An antibody Fv against a Chloroflexota single-stranded DNA-binding protein

A protein surface that mixes charged and nonpolar groups poses a double problem: a binder must cover the nonpolar parts while compensating the polar ones for the water they lose. The site studied here, on a single-stranded DNA-binding protein from Chloroflexota, was of this kind. Its strands displayed arginine, phenylalanine and proline, a neighbouring helix presented glutamates and a glutamine, and loops offered backbone groups for hydrogen bonding.

The target sequence, possibly one domain of the protein, was: MPSLNRVQLIGRLGRAPERRFTPSGKPYAIFSLAVDRRWRSPQGELRQTTDWFTIEAYGRLGEICEQYLSKGRLVYIEGRLRVYTVEGEGQRRRVVRIVARDMQMLDRPPEEEPAELAEEEEPLEETPPPEDAAETA

The starting Fv was: VH: QLQLQESGPGLVKPSETLTLTCTVSGGSISNRGNSWVWIRQPPGKGLEWIGHILSTGNTKYNPSLKSRVTVSVDTSKNQFSLKLNSVAATDTALYYCAREEHPFDKNAIDIWGQGTLVTVSS VL: QSALTQPASVSGSPGQSITISCTGTSSDVVNLNYVSWYQQHPGKAPELMIYKVSKRPSGVSDRFSGSKSGNTASLTISGLQAEDEADYYCSSYGRKGDRVFGGGTKLTVL

Predicted complex (target, then binder):
């Protein structure tokens, strides 16, 4: 059965990566990535918005992300979507994460942060993802 | 030899802010692969991790203290600092700064300062 | 309540082996793959004795060894000597990357 699950993004970190551990003890880095979109409205107005993505990086890639990335860094991310459901307060929500397979730094470190964007970053989901991610080392 | 030395007041009044500084010598605070750590030990009690900061500015804090804690780095002075707001008698402790060697090696706190006692009292 | 539980005290006679345990209290809290052990003599700063469960830093005697099984890490001191009398702390990471210490164990050499 054919399938494809691939994502490629260029954006800036909304905050520094956090080091976390899965329930089985595997380390990963988690961070948010701001990706800008620009378009013209039907009335010809130039519009801009920011899409926020949550990136997980496991194993050695996660260690590199944690050690080299900080708020505002411009990066290329390639990976796959991970989708899972959390339940709380009588509601079910889908959580989407991107599991990175590659990261490339596109700017040099300690650059000025991007200007604050028009849209707020959503809080990270605290419920951990399911423990079925592939072993990375 | 990398060495760490805590400095700051020995006495702080309740509700005030405790500020401590750790001076790093024999190495650069900017080197990647290090976490710069604050740990405390109330008299006669165990060790409590307060938080850390990486050379990138990334911080992590003890959840029980997070609302009151700020850790910062000053690379030009080769120093990192602890601020603890709204102190109470229960914040009386020996405060250590320390270095944690990052995931490429130990993932452990291998260098400790000698500690500085901070008493919270009227 | 610490997320890592240690006995409050252990004792042994010179030349014996002793073991100090460090048990995680919840699967949500503890990554025992990164357990480290610290020795603290009275009035002194702690010193790293074991990291990553079983590795010794340079300068630490091979009388100190570490292991883990299930949700419990262990520090073993063989050939017990008077200078081993100290407090011992285990430490590792919680699920969100925060570091936790065990409550500490006082080792008495009889």
């Amino acid at each position: 059965m054919p399938s494809l699950n691939r994502v490629q993004l260029i954006g800036r970190l909304g905050r520094a990566p956090e080091r976390r551990f899965t329930p089985s003890g595997k380390p990963y880095a988690i961070f948010s990535l701001a990706v800008d979109r620009r378009w013209r409205s039907p009335q010809g107005e130039l519009r801009q918005t920011t899409d926020w993505f949550t990136i997980e990086a496991y194993g050695r890639l996660g260690e590199i992300c944690e050690q080299y990335l900080s708020k505002g860094r411009l990066v290329y991310i390639e990976g796959r979507l991970r989708v899972y459901t959390v339940e709380g307060e009588g509601q079910r929500r889908r959580v989407v994460r991107i599991v990175a397979r590659d990261m490339q730094m596109l700017d040099r470190p300690p650059e000025e942060e991007p200007a604050e964007l028009a849209e707020e970053e959503e809080p990270l989901e605290e419920t951990p993802p399911p423990e079925d991610a592939a072993e990375t080392a | 030899q990398l060495q760490l030395q805590e400095s700051g007041p020995g006495l702080v009044k309740p509700s005030e802010t405790l500020t401590l500084t750790c001076t790093v010598s024999g190495g650069s605070i900017s080197n990647r692969g290090n976490s710069w750590v604050w740990i405390r030990q109330p008299p006669g009690k165990g060790l409590e991790w307060i938080g850390h900061i990486l050379s990138t500015g990334n911080t992590k804090y003890n959840p029980s203290l997070k609302s009151r804690v700020t850790v910062s780095v000053d690379t030009s002075k080769n120093q990192f600092s602890l601020k603890l707001n709204s102190v109470a008698a229960t914040d009386t402790a020996l405060y250590y700064c320390a270095r944690e060697e990052h995931p490429f090696d130990k993932n452990a706190i291998d260098i400790w300062g000698q500690g500085t006692l901070v008493t919270v009292s009227s | 309540q610490s997320a890592l539980t240690q006995p409050a005290s252990v004792s042994g006679s010179p030349g014996q082996s002793i073991t100090i345990s460090c048990t995680g209290t919840s699967s949500d809290v503890v990554n025992l793959n990164y357990v480290s052990w610290y020795q603290q003599h009275p009035g002194k700063a702690p010193e790293l004795m074991i990291y990553k469960v079983s590795k010794r830093p340079s300068g630490v005697s091979d009388r100190f060894s570490g292991s883990k099984s299930g949700n419990t890490a262990s520090l073993t001191i063989s050939g017990l000597q008077a200078e081993d009398e100290a407090d011992y702390y285990c430490s590792s990471y919680g699920r969100k990357g925060d570091r936790v210490f065990g409550g500490g164990t006082k080792l008495t050499v009889l």

All structures and effects described here were computed by prediction, and none was measured. Numbering runs sequentially along each chain and follows no antibody scheme. Binder residues are marked VH or VL, and residues without a chain label belong to the target. Each step was compared with the parent, meaning the best design up to that point.

In the starting model, VH lay against the helix and nearby residues. VH R32 and VH N58 formed hydrogen bonds to the backbone at Q67 and L69, respectively, VH K60 made a salt bridge with E18, and CDR-H3 reached R19 and E63. VL gathered around F21, with VL Y34 and VL Y93 resting against it and VL R95 joined to it by a hydrogen bond between backbones.

The first step was VH F104W, in CDR-H3, and its predicted effect was positive. The phenylalanine had rested against E63. The tryptophan spanned R19, P27, Y28 and A29 on the strands and G62, E63 and E66 on the helix, and it formed a hydrogen bond to E66. An indole offers a broader face than a phenyl ring and carries an NH donor, which probably suited a spot lined by both nonpolar and acidic groups. Nearby, R19 exchanged its hydrogen bond with VH N107 for one with VL Y93. This variant became the parent.

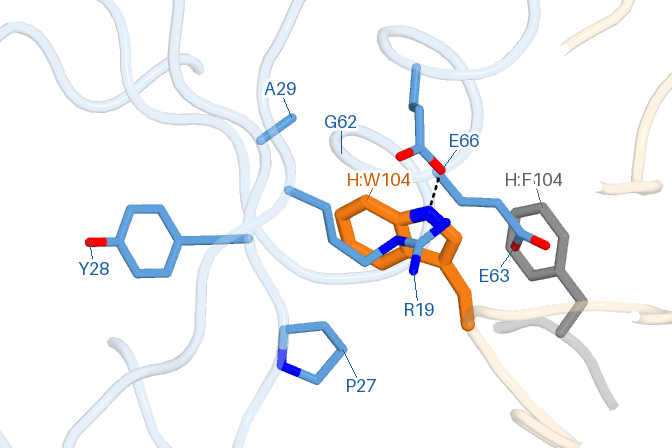
VH F104W is shown with target R19, P27, Y28, A29, G62, E63 and E66, the old binder laid onto the new pose, with the old side chain gray, the new one orange and target residues blue. Only one of the repeated predictions is pictured each time, with dashes for its possible hydrogen bonds; the text counts only contacts that most of the models share.

VL N31R, in CDR-L1, had a strongly negative predicted effect. The asparagine had lain against F21 and G25 and hydrogen bonded to the G25 backbone. With arginine, the complex could not be modelled reliably, so its contacts are unknown. A short amide can approach a backbone closely, and the long, charged replacement may not have fitted there. The parent was retained.

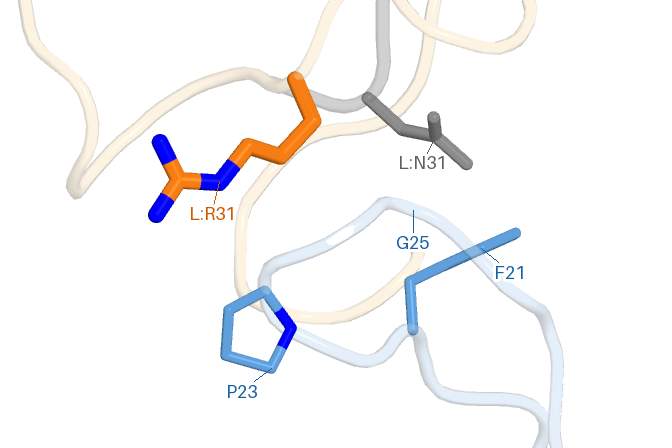
VL N31R is shown near target F21, P23 and G25, with the variant laid onto the parent's pose.

For VL G94T, in CDR-L3, the predicted effect was positive. Glycine and threonine alike only grazed F21, so the contacts did not explain the gain. A branched residue restricts the backbone more than glycine does and might have steadied the loop, but this is conjecture. The mutation was carried forward.

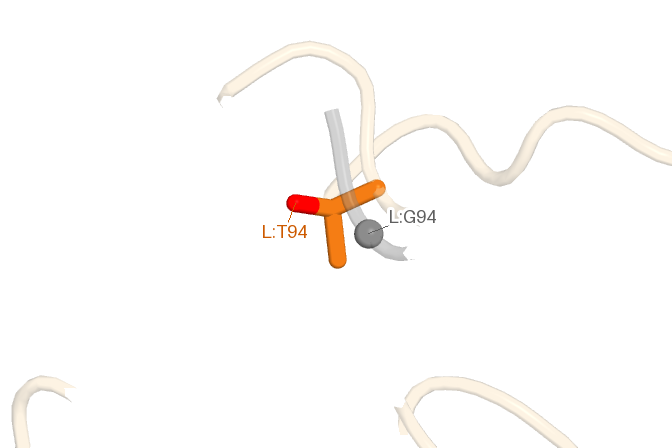
VL G94T is shown with no target residue close enough to be drawn.

The next step, VH W104R, gave a negative predicted effect. In place of the indole's broad contact with strands and helix, the arginine lay against target R60, bringing two positive charges together. VH R32, VH L54 and VH P103 lost their packing against Q67, E66 and R19, respectively. New hydrogen bonds from VH H102 and VH N107 to R19, and a contact between VH P103 and Q67, evidently did not compensate. Lost surface and charge repulsion were both plausible causes, and tryptophan stayed.

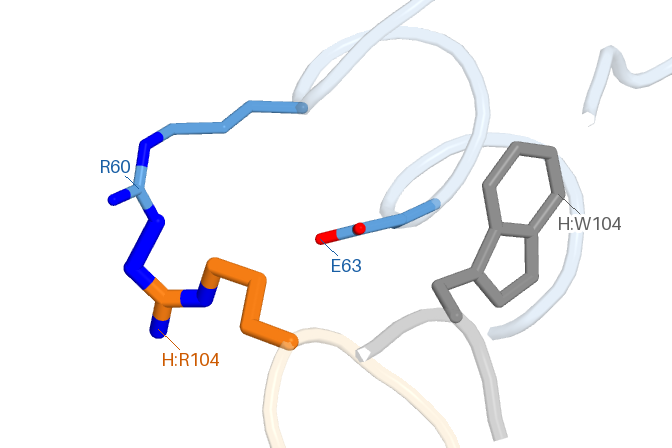
VH W104R is shown with target R60 and E63, the old binder laid onto the new pose.

With VH G33P, in CDR-H1, the predicted effect was about neutral. Whereas glycine had scarcely reached Q67, proline sat against both E63 and Q67. VH T56 also gained contact with Y68, while VH P103 lost its contact with R19. These changes may have offset one another, and the mutation was not kept.

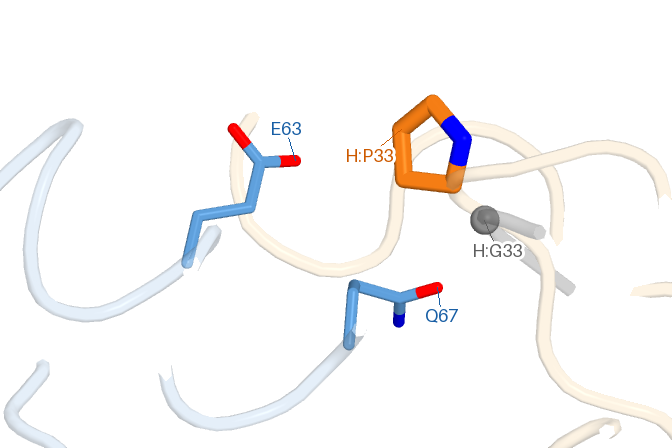
VH G33P is shown beside target E63 and Q67.

VH P103G, in CDR-H3, was negative in its predicted effect. Proline had leaned on R19, but glycine made only glancing contact with R19 and P27, and the Fv adopted a different pose. The ring may have helped both by supplying surface and by restraining the backbone beside VH W104, although the altered pose made a local cause hard to assign. The parent kept its proline.

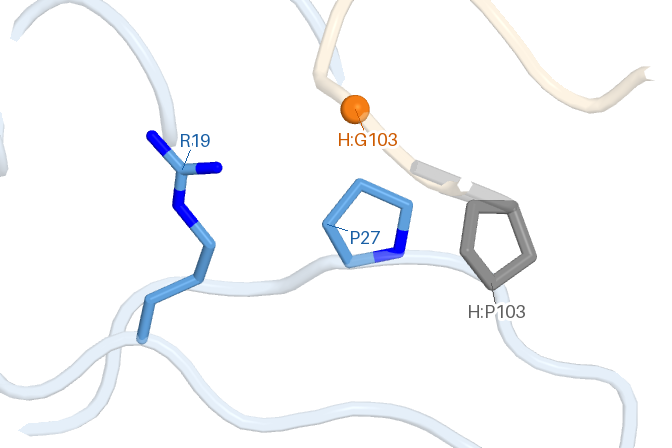
VH P103G is shown with target R19 and P27, the old binder laid onto the new pose.

In CDR-L3, VL K96H had essentially no predicted effect. The lysine's salt bridge to E126 gave way to a hydrogen bond and packing between histidine and the same glutamate, and VL R95 lost a contact with P23. One polar partner for this loop residue seemed to serve about as well as the other. The parent was unchanged.

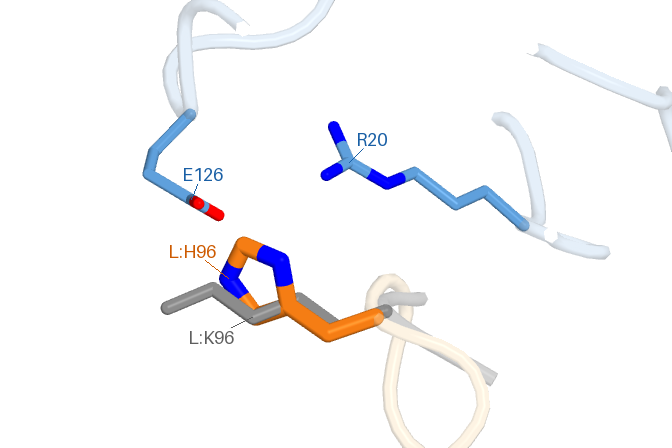
VL K96H is shown with target R20 and E126.

A negative predicted effect followed from VH L54H, in CDR-H2. Leucine had packed against E66, whereas histidine lay against Q67, and a salt bridge appeared elsewhere between VH E100 and R19. A glutamate has methylene groups as well as a charge, and an aliphatic side chain may have fitted against them better than a polar ring could. The variant was set aside despite its new ion pair.

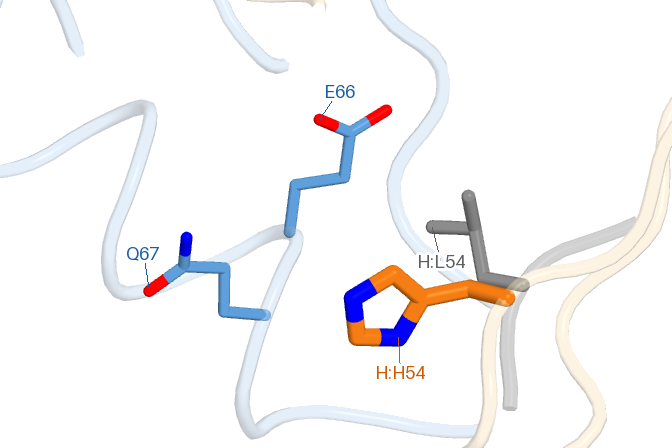
VH L54H is shown beside target E66 and Q67.

When VH W104V was tried, the predicted effect was strongly negative. Valine kept contact with E63 but gave up the strands, the other helix contacts and the hydrogen bond to E66. VH R32 also ceased to pack against Q67. Nonpolar character alone thus appeared insufficient at this position, probably because a short side chain could not stretch from helix to strands. Tryptophan was again retained.

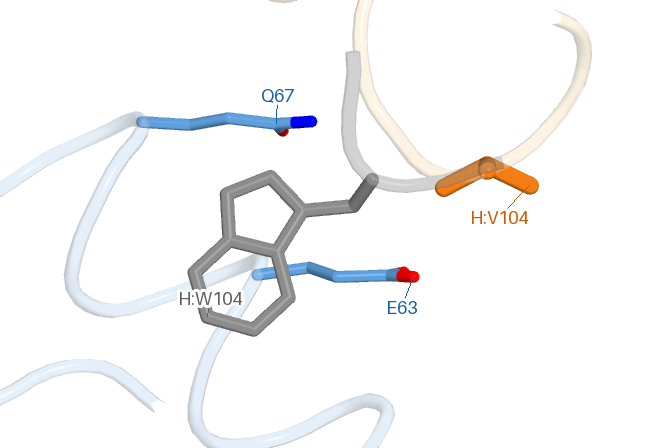
VH W104V is shown with target E63 and Q67, the old binder laid onto the new pose.

Further along CDR-H3, VH N107L produced a positive predicted effect. In the parent, the asparagine no longer bonded to R19 and only brushed F21. Leucine settled against both, plausibly matching the hydrocarbon stem of the arginine and the phenyl ring better than an underused amide had. The loop's other contacts shifted too: VH H102 gained packing and a hydrogen bond with E66, VH W104 gained a backbone hydrogen bond with E63, and VH P103 lost its packing against R19. Part of the benefit may therefore have been indirect. This variant became the parent.

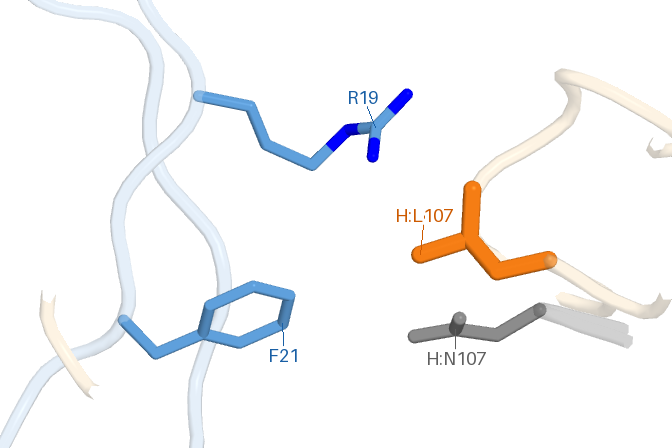
VH N107L is shown with target R19 and F21.

The predicted effect of VH W104M on this parent was large and negative. Methionine preserved contact with P27, Y28 and E63, along with the backbone hydrogen bond to E63, and VH N58 gained contact with S70. However, the packing against R19, A29, G62 and E66 was gone, as was the hydrogen bond to E66. A flexible thioether apparently could not replace a broad, rigid ring with its own donor, and the mutation was dropped.

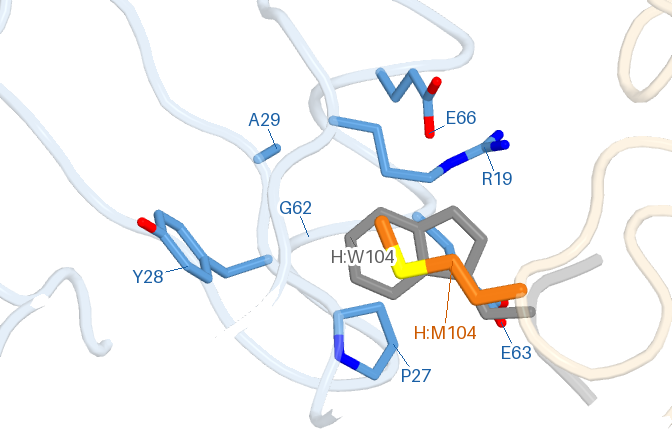
VH W104M is shown among target R19, P27, Y28, A29, G62, E63 and E66.

VH T56W, in CDR-H2, was roughly neutral in predicted effect. Threonine had rested against Y68, while the much larger tryptophan merely skimmed Q67 and Y68. The position seemed to tolerate bulk without offering it a snug place, and the parent kept threonine.

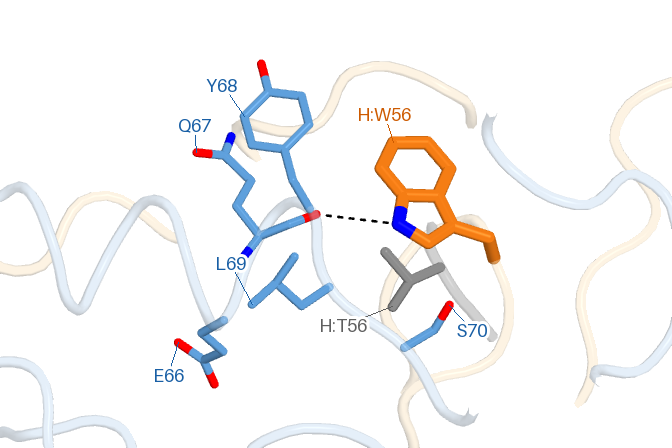
VH T56W is shown with target E66, Q67, Y68, L69 and S70.

In CDR-H3, VH H102W brought a strongly negative predicted effect. Histidine had packed against E66 and Q67 and formed hydrogen bonds to both. No trustworthy placement emerged for the variant, so the cause could only be inferred. Imidazole is compact and can both donate and accept hydrogen bonds, whereas indole only donates and may have crowded the helix. Histidine remained.

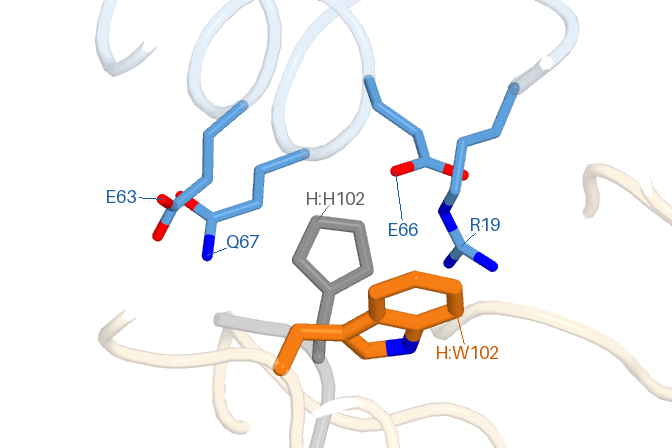
VH H102W is shown near target R19, E63, E66 and Q67, with the variant laid onto the parent's pose.

For VL Y93L, in CDR-L3, the predicted effect was sharply negative. Tyrosine had lain against F21, and with leucine the arrangement of the complex became too uncertain to describe. The flat aromatic ring may have been needed to meet F21 or to support the surrounding loops. The parent was retained.

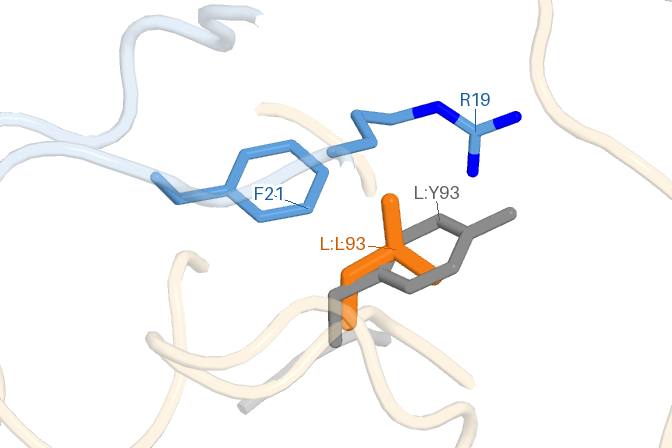
VL Y93L is shown near target R19 and F21, with the variant laid onto the parent's pose.

The best design of the series combined VH F104W/N107L with VL G94T. Its interface was modelled with confidence, and its predicted binding ranked far above that of the starting Fv.

Its sequence was: VH: QLQLQESGPGLVKPSETLTLTCTVSGGSISNRGNSWVWIRQPPGKGLEWIGHILSTGNTKYNPSLKSRVTVSVDTSKNQFSLKLNSVAATDTALYYCAREEHPWDKLAIDIWGQGTLVTVSS VL: QSALTQPASVSGSPGQSITISCTGTSSDVVNLNYVSWYQQHPGKAPELMIYKVSKRPSGVSDRFSGSKSGNTASLTISGLQAEDEADYYCSSYTRKGDRVFGGGTKLTVL

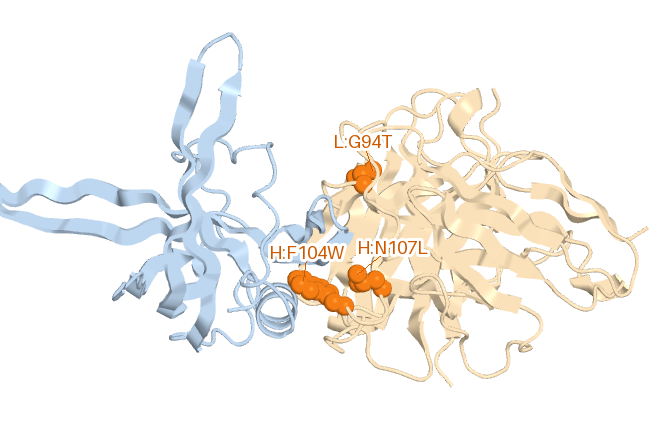
The whole final complex is shown with the target pale blue, the binder pale orange and the side chains that differ from the start as orange spheres.

Taken together, the predictions favored a binder that joined the target's helix and strands through CDR-H3. Tryptophan at VH 104 covered both and bonded to E66, outranking phenylalanine, arginine, valine and methionine. Around it, the preferred residues were a compact hydrogen-bonding histidine at VH 102 for E66 and Q67, proline over glycine at VH 103, and leucines at VH 107, against R19 and F21, and at VH 54, against E66. In VL, they were an aromatic residue at 93 facing F21, a short amide at 31 beside the S24 and G25 backbone, and, for reasons the contacts left open, threonine at 94. The polar contacts of VH R32, VH N58, VH K60 and VL R95 persisted in the final model, although no mutation tested their worth.

The substitutions tried at VH 33, VH 56 and VL 96 made little predicted difference. The changes that the predictions disfavored most were a smaller aliphatic side chain at VH 104 or VL 93, a bulkier ring at VH 102, and a long, charged side chain at VL 31.